Variants of an antibody Fv against a bacterial Dopa 4,5-dioxygenase family protein

The starting design is an antibody Fv modelled with loops from both its heavy chain (HC) and light chain (LC) set against a bacterial protein of the Dopa 4,5-dioxygenase family. All structures and effects on binding are computed, not measured.

Target: MTIENYHAHIYYDDANRHIAEALREEIEQRFVMRMGRWREKPVGPHPQAMFQVAFENDVFARIVPWLLINRRGLDILIHPNTGSSLGDHTDHAIWLGNKLRLRLDELDNAS

Starting design: VH: EVQLVQSGAEVKKPGASVKVSCKASGYTFTKYNIHWVRQAPGQGLEWIGGIIPGDGETKYRQKFQGRVTMTADTSTSTVYMELSSLRSEDTAVYYCARIEMLSGGRKVQKGSNVWGQGTLVTVSS VL: DVQVTQSPSSLSASVGDRVTITCRSSQSLYEEGFPDELSWYLHKPGKAPQLLIYEADNRFSGVPDRFSGSGSGTDFTLTISSLQPEDFATYYCMQLHSTPWTFGQGTKVEIK

The predicted pose of the binder on its target:
């Protein structure tokens, strides 16, 4: 099983969207990554609004500790991409903050 | 308004080094990465690597690892690419470019993709 | 590494012709939750490359409507619906899905 890259999902709600905006901008300035679109409504397994970041394996040791310290109370799912979407979102997942209840039956509907 | 202006053409002998500069203007230098791409005569475009100017982090295409060094000087808003142990096949036009990945839902902006004018480096024995 | 291969290597066409250029990736550019990171560039001698299409099918700012991109996964197409005199140039596809970023070998479009 090979890790191809990672995704981080930064979750927010209407009350803290401004915090998510500030965090997103900082990530863009500090790391080599691909920034995903804002998802204002639940999509795929994700139970609330979020944005996502894709990053390659050599960024992991820089971005993950930074997120841990700088998430400003937002909940974050970090997972590898191994080809096993269910495993990546369950057994292989890292949660910063609260672990959210994912809609695992929707994994094939995320794009 | 966003501009990347490169240093002039260079002629070098095999085994020498060359350092090409790329001066940025019209935007906040530390907010965007700079990439280097080259084109040898009669060949296609080739990505060499890139640099994050604010902290100096770099990533190089493996074939250039060990021969290329990219640096940034924030006081002059200038990126440098140095290529050592030059060979005749390193003869090319070298471009610096600001290449943003635009998938964040942002509207395409004037500065999202900007290239320098190119610098011809000729390596001849 | 991901390689992208263009077809054809060159072509001759007249002003007003419809031109299509294909780009095939050695690996799928699919990534869940992201668009396919495939760009098209126009390159003329003595000038810097110019971005035409990003994310497979989005026109860059200021690019005329006659340019369009399509495709997904491994197969991508650039179309010029009505070739203009300023369009003869060499065209490159570029994948930005993963590093190293790679370009196709180029397609030279010549006017008859």
């Amino acid at each position: 099983m090979t890790i191809e890259n990672y995704h981080a999902h930064i979750y927010y709600d209407d009350a803290n969207r401004h915090i998510a905006e500030a965090l997103r901008e900082e990530i863009e300035q500090r790391f080599v990554m691909r920034m995903g679109r804002w998802r204002e409504k639940p999509v795929g397994p994700h139970p609330q609004a979020m944005f996502q970041v894709a990053f390659e394996n050599d960024v992991f040791a820089r971005i993950v500790p930074w997120l841990l310290i700088n998430r400003r109370g937002l909940d974050i799912l970090i997972h590898p991409n191994t080809g096993s979407s269910l495993g990546d979102h369950t057994d292989h997942a890292i949660w910063l903050g609260n672990k959210l209840r994912l809609r695992l039956d929707e994994l094939d509907n995320a794009s | 308004e966003v501009q990347l202006v490169q240093s002039g053409a260079e002629v070098k002998k095999p085994g020498a080094s060359v350092k090409v500069s790329c001066k940025a203007s019209g935007y906040t230098f530390t907010k965007y990465n700079i990439h280097w791409v080259r084109q040898a005569p009669g060949q296609g475009l080739e990505w060499i690597g890139g640099i994050i100017p604010g902290d100096g982090e770099t990533k190089y295409r493996q074939k250039f690892q060990g021969r290329v060094t990219m640096t940034a000087d924030t006081s002059t808003s200038t990126v440098y690419m140095e290529l050592s142990s030059l060979r005749s096949e390193d003869t090319a036009v070298y471009y610096c470019a600001r290449i943003e990945m635009l998938s964040g839902g942002r509207k395409v902006q004037k500065g999202s993709n900007v290239w320098g004018q190119g610098t011809l480096v000729t390596v001849s024995s | 590494d991901v390689q992208v291969t263009q077809s054809p290597s060159s072509l001759s066409a007249s002003v007003g012709d419809r031109v299509t250029i294909t780009c095939r990736s050695s690996q799928s550019l699919y990534e869940e939750g992201f668009p396919d990171e495939l760009s098209w560039y126009l390159h003329k001698p003595g000038k810097a490359p110019q971005l035409l299409i990003y994310e497979a099918d989005n026109r860059f700012s200021g690019v005329p409507d006659r340019f369009s991109g399509s495709g997904s996964g491994t197969d991508f197409t650039l179309t010029i619906s009505s070739l203009q005199p300023e369009d003869f140039a060499t065209y490159y596809c570029m994948q930005l899905h993963s590093t190293p970023w790679t370009f196709g070998q180029g397609t030279k479009v010549e006017i008859k």

Numbering is sequential along each chain, not by an antibody scheme, and residues without an HC or LC prefix belong to the target. In CDR-L1, LC Phe34 lies across target His7, Arg34 to Gly36 and the strand from Gln52 to Ala54, while LC Glu31 and LC Glu37 form salt bridges with Arg34. In CDR-H2, HC Ile52 rests on Phe31 and Val32, HC Asp55 pairs with Arg62, and HC Lys59 pairs with Glu56 and Asp58. CDR-H1 and CDR-H3 reach the helix bearing Arg24 to Gln29, and LC Thr99 in CDR-L3 hydrogen-bonds to Glu56. Each candidate is compared with the parent sequence, the best design up to that point.

(1) Mutation of HC Ile52 to Ala is predicted to destabilize the complex. The isoleucine covers target Phe31 and Val32, and a methyl group is probably too short to replace that hydrophobic contact, although the candidate yields no reliable structure to confirm this. The parent sequence is kept.

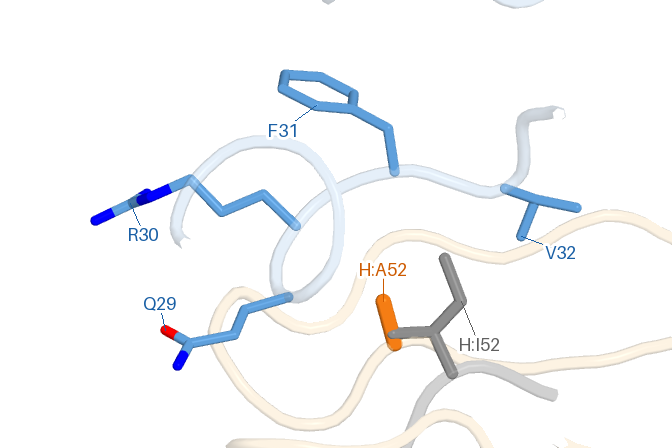
HC Ile52 to Ala, with the old side chain in gray, the new one in orange and target Gln29 to Val32 in blue. Throughout, dashed lines are the polar contacts of just the one model drawn; the discussion ignores those that don't recur across predictions.

(2) LC Ser98 to Trp, in CDR-L3, is predicted to stabilize the complex. The serine only grazes target Glu56, whereas the indole reaches Glu4 and Asn5, and neighbouring LC His97 now lies against Arg34. The large ring appears to bury surface that serine leaves open. This candidate becomes the parent sequence.

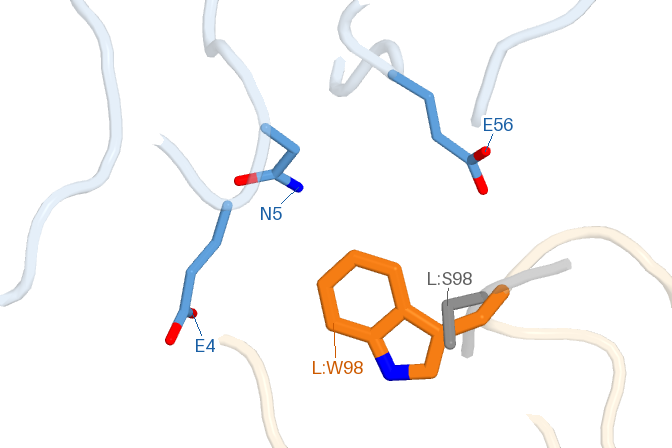
LC Ser98 to Trp, with target Glu4, Asn5 and Glu56.

(3) For LC Gly33 to Lys, in CDR-L1, the prediction is a less stable complex. The glycine sits lightly beside target Gly36, Arg37, Arg39 and Gln52. Lysine brings a positive charge close to Arg39, so repulsion is a likely cause. Elsewhere, LC Trp98 loses contact with Glu4 and HC Lys31 meets Gln29. The mutation is dropped.

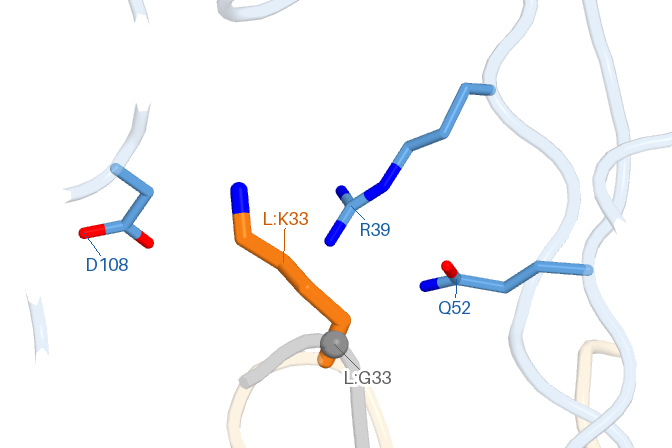
LC Gly33 to Lys, with target Arg39, Gln52 and Asp108.

(4) Changing LC Glu31 to Tyr is predicted to destabilize the complex strongly. This CDR-L1 carboxylate hydrogen-bonds to target Asn5 and His7 and forms a salt bridge with Arg34. The candidate cannot be placed with confidence, but a bulky, neutral ring is unlikely to sustain that polar network. Glutamate stays.

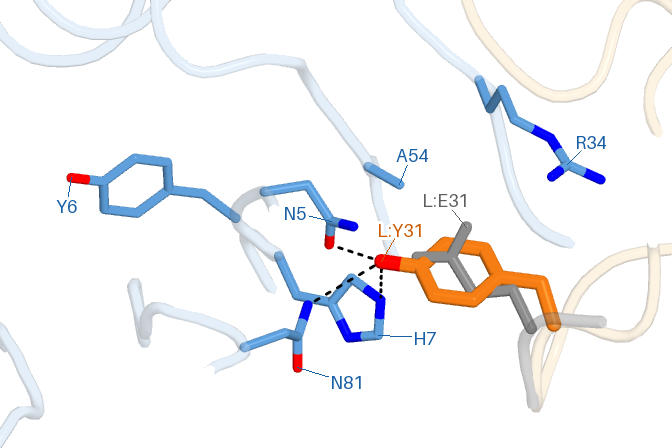
LC Glu31 to Tyr, with target residues including Asn5, His7 and Arg34.

(5) LC Trp98 to Thr has a destabilizing predicted effect. Threonine gives up the contacts with target Glu4 and Asn5 and, like the original serine, merely brushes Glu56, which suggests that reach matters here. HC Lys31 gains contact with Gln29, apparently without compensating, and tryptophan is retained.

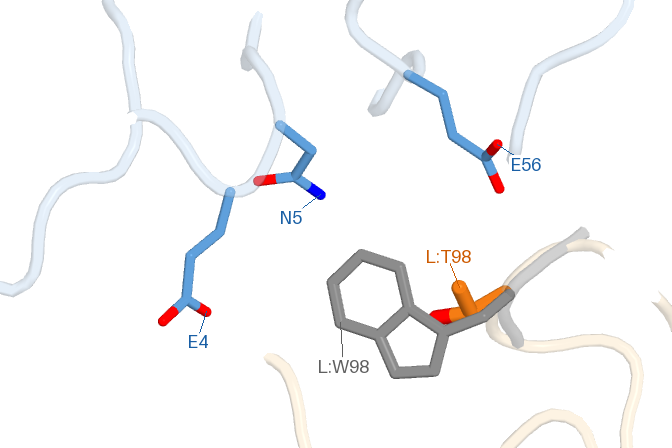
LC Trp98 to Thr, with target Glu4, Asn5 and Glu56.

(6) With HC Lys59 to Tyr, in CDR-H2, the complex is predicted to lose stability. Salt bridges to target Glu56 and Asp58 are exchanged for contact with Val32, probably a poor trade beside an acidic patch. HC Ile52 also leaves Phe31, HC Met101 leaves Arg34, and HC Gly104 loses its hydrogen bond to Arg24, though LC Gly33 gains a backbone bond with Arg37. The parent sequence stands.

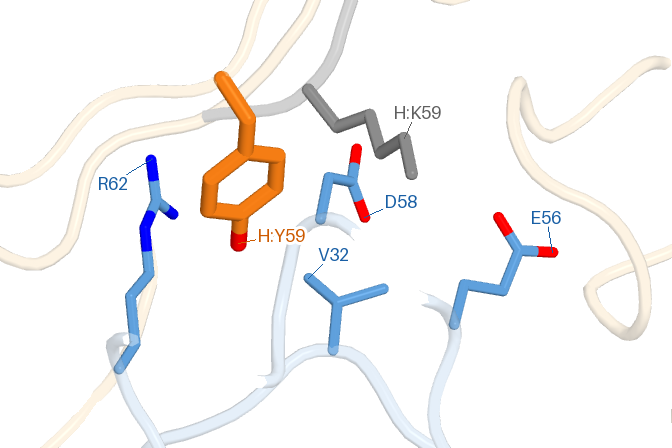
HC Lys59 to Tyr, with target Val32, Glu56, Asp58 and Arg62.

(7) LC His97 to Tyr, in CDR-L3, is predicted to destabilize the complex markedly. In the parent sequence, the histidine rests against target Arg34, which CDR-L1 also surrounds. The larger ring may not fit this crowded site, but there is no dependable model of the candidate to check. Histidine is kept.

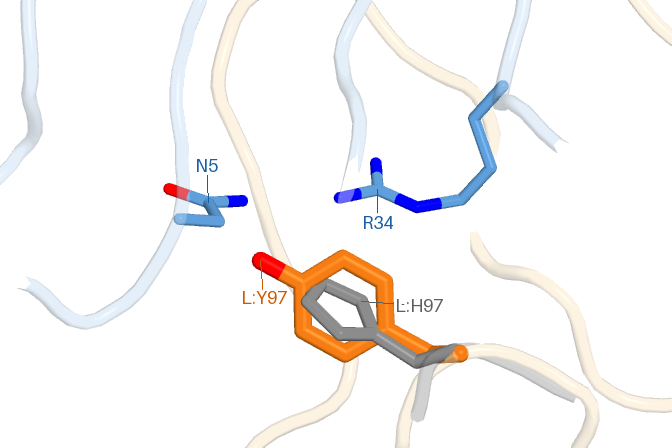
LC His97 to Tyr, with target Asn5 and Arg34.

(8) Mutating LC Trp98 to Tyr gives a large predicted destabilization. Tryptophan lies against target Glu4 and Asn5, while the tyrosine candidate has no well-defined binding mode. An aromatic ring alone seems insufficient, and the shape of the indole may matter. The contacts do not explain why tyrosine costs more than threonine, and the mutation is not carried forward.

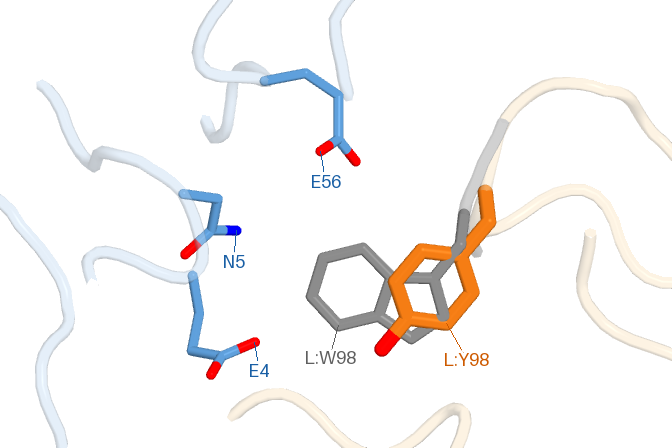
LC Trp98 to Tyr, with target Glu4, Asn5 and Glu56.

(9) LC Phe34 to Ser is predicted to destabilize the complex severely. The phenyl ring fills a site formed by target His7, Arg34, Met35, Gly36, Gln52 and Ala54. A small, polar serine would presumably leave it largely empty, although the candidate's position on the target is uncertain. The parent sequence is unchanged.

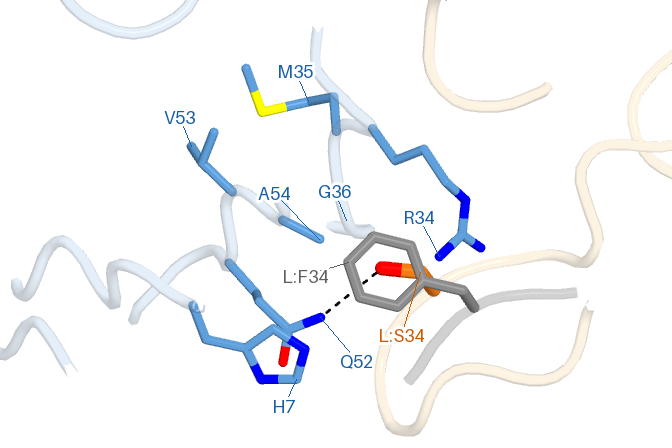
LC Phe34 to Ser, with target His7, Arg34 to Gly36 and Gln52 to Ala54.

(10) HC Glu57 to Tyr, in CDR-H2, is predicted to stabilize the complex strongly. In the parent sequence, the glutamate lies along target Arg62 and forms a salt bridge with it. Tyrosine keeps the contact without the charge, perhaps because its ring offers a broader surface and a cation–π interaction. Distant shifts may contribute: HC Ser103 and LC Gly33 gain backbone hydrogen bonds to Arg24 and Arg37, respectively, and LC Glu37 settles against Arg34. Meanwhile, HC Lys31 loses its salt bridge with Glu25, and LC Glu31 loses its bond to Asn5 and its packing against His7. This candidate becomes the parent sequence.

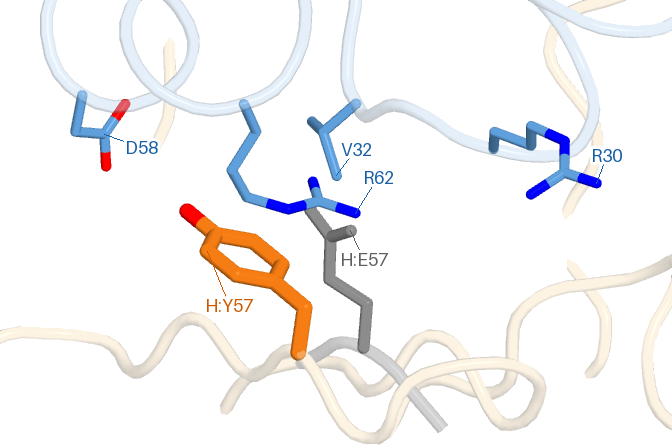
HC Glu57 to Tyr, with target Arg30, Val32, Asp58 and Arg62.

(11) For LC Phe34 to Gln, a much less stable complex is predicted. Glutamine hydrogen-bonds to the backbone of target Arg34 and still touches Arg34 and Ala54, but no longer covers His7, Met35, Gly36, Gln52 or Val53. LC Glu31 and LC Glu32 gain hydrogen bonds, while HC Ser103 and LC Gly33 lose them. Together with the serine result, this suggests that polar bonding cannot replace the ring's broad packing. Phenylalanine stays.

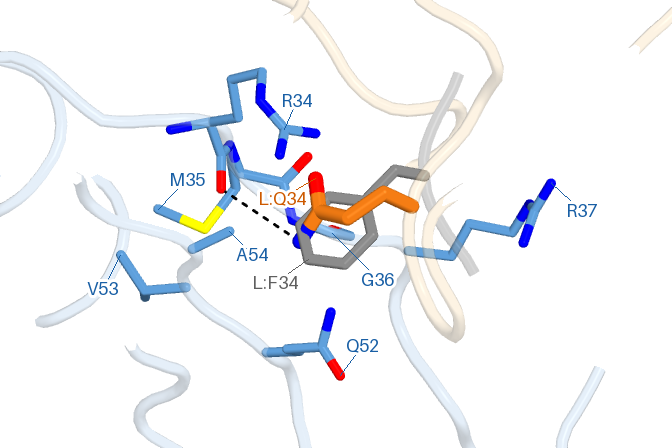
LC Phe34 to Gln, with target Arg34 to Arg37 and Gln52 to Ala54.

(12) HC Leu102 to Ile, in CDR-H3, is predicted to leave stability about the same. Leucine scarcely reaches target Glu28, and isoleucine makes no persistent contact, consistent with a peripheral position. Adjacent HC Ser103 trades hydrogen bonds to Arg24 and Met35 for a bond to Glu28 and packing against Met35. The parent sequence is retained.

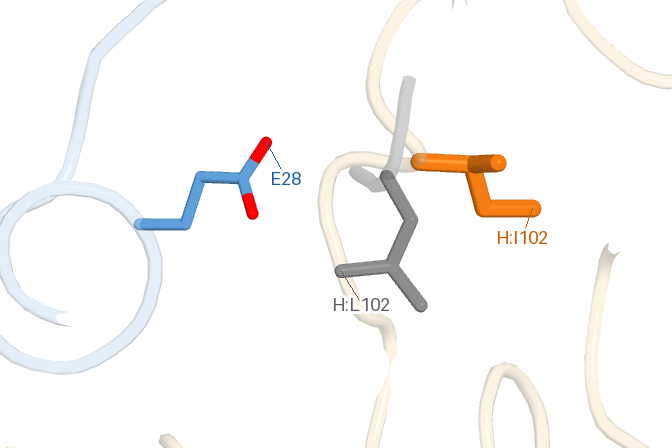
HC Leu102 to Ile, with target Glu28.

(13) Changing LC Gly33 to Arg is predicted to destabilize the complex. The backbone hydrogen bond with target Arg37 survives, the new side chain lies against Arg39, Val43 and Gln52, and LC Glu32 gains a bond to Gln52. As with lysine, however, a positive charge sits near Arg39, and repulsion probably outweighs the added contact. Glycine is kept.

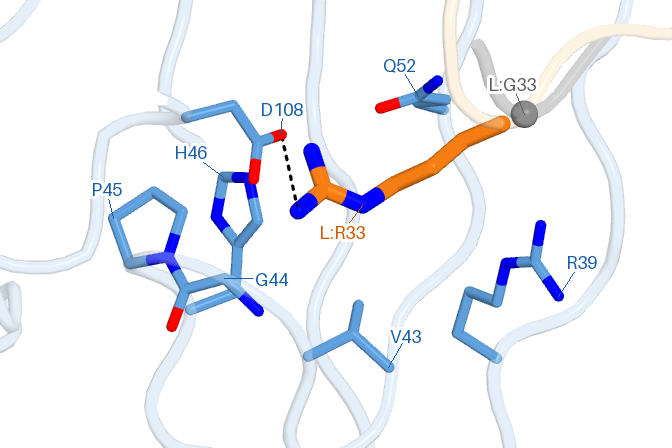
LC Gly33 to Arg, with target residues including Arg39, Val43 and Gln52.

(14) HC Asp55 to Ser, in CDR-H2, lowers the predicted stability of the complex. The salt bridge with target Arg62 disappears, and serine only skims Gln29 and Arg30. Other contacts shift both ways: HC Tyr57 gains Val32, for example, while LC Gly33 loses its bond with Arg37. The missing charge pair is the simplest explanation, and aspartate remains.

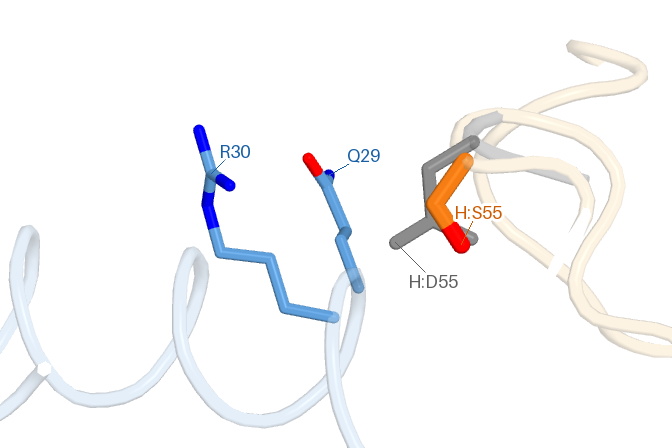
HC Asp55 to Ser, with the old binder overlaid on the new pose beside target Gln29 and Arg30.

(15) Mutation of HC Ile52 to Phe is predicted to stabilize the complex. In the current parent sequence, isoleucine makes only glancing contact with target Gln29, Arg30, Phe31 and Arg62. Phenylalanine rests against Arg30, and HC Tyr32 and HC Asn33 gain hydrogen bonds to Gln29, although HC Ser103 loses those to Arg24 and Met35. Given the alanine result, a larger side chain probably helps close a gap beside this helix. The mutation is carried forward.

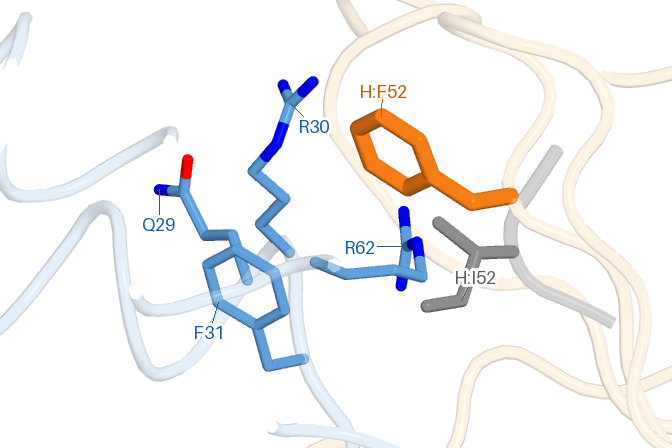
HC Ile52 to Phe, with target Gln29, Arg30, Phe31 and Arg62.

The best design overall is candidate 15, which combines LC Ser98 to Trp, HC Glu57 to Tyr and HC Ile52 to Phe. Its interface is modelled with confidence, and its complex is predicted to be far more stable than that of the starting design.

Final design: VH: EVQLVQSGAEVKKPGASVKVSCKASGYTFTKYNIHWVRQAPGQGLEWIGGIFPGDGYTKYRQKFQGRVTMTADTSTSTVYMELSSLRSEDTAVYYCARIEMLSGGRKVQKGSNVWGQGTLVTVSS VL: DVQVTQSPSSLSASVGDRVTITCRSSQSLYEEGFPDELSWYLHKPGKAPQLLIYEADNRFSGVPDRFSGSGSGTDFTLTISSLQPEDFATYYCMQLHWTPWTFGQGTKVEIK

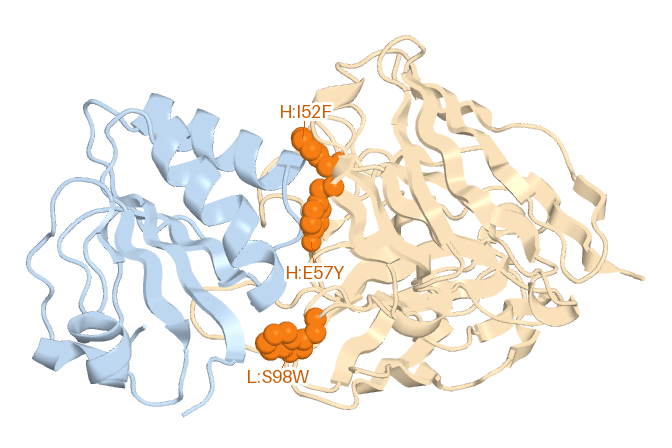
The final complex, with the target in pale blue, the binder in pale orange and side chains that differ from the start as orange spheres.

Against this target, the predictions favor a light-chain core with LC Phe34 spread between His7, Arg34 to Gly36 and Gln52 to Ala54, an acidic LC Glu31 engaging His7 and Arg34, and LC His97 beside Arg34. Around it they favor particular aromatic residues: LC Trp98 against Asn5 and Glu56, HC Tyr57 against Arg62 and HC Phe52 against Arg30. They also favor complementary charges, with HC Asp55 facing Arg30 and Arg62 and HC Lys59 facing Glu56 and Asp58. They disfavor positive charge at LC position 33 near Arg39, polar replacements for LC Phe34, small side chains at HC position 52 or LC position 98, and tyrosine at HC position 59 or LC positions 31, 97 and 98.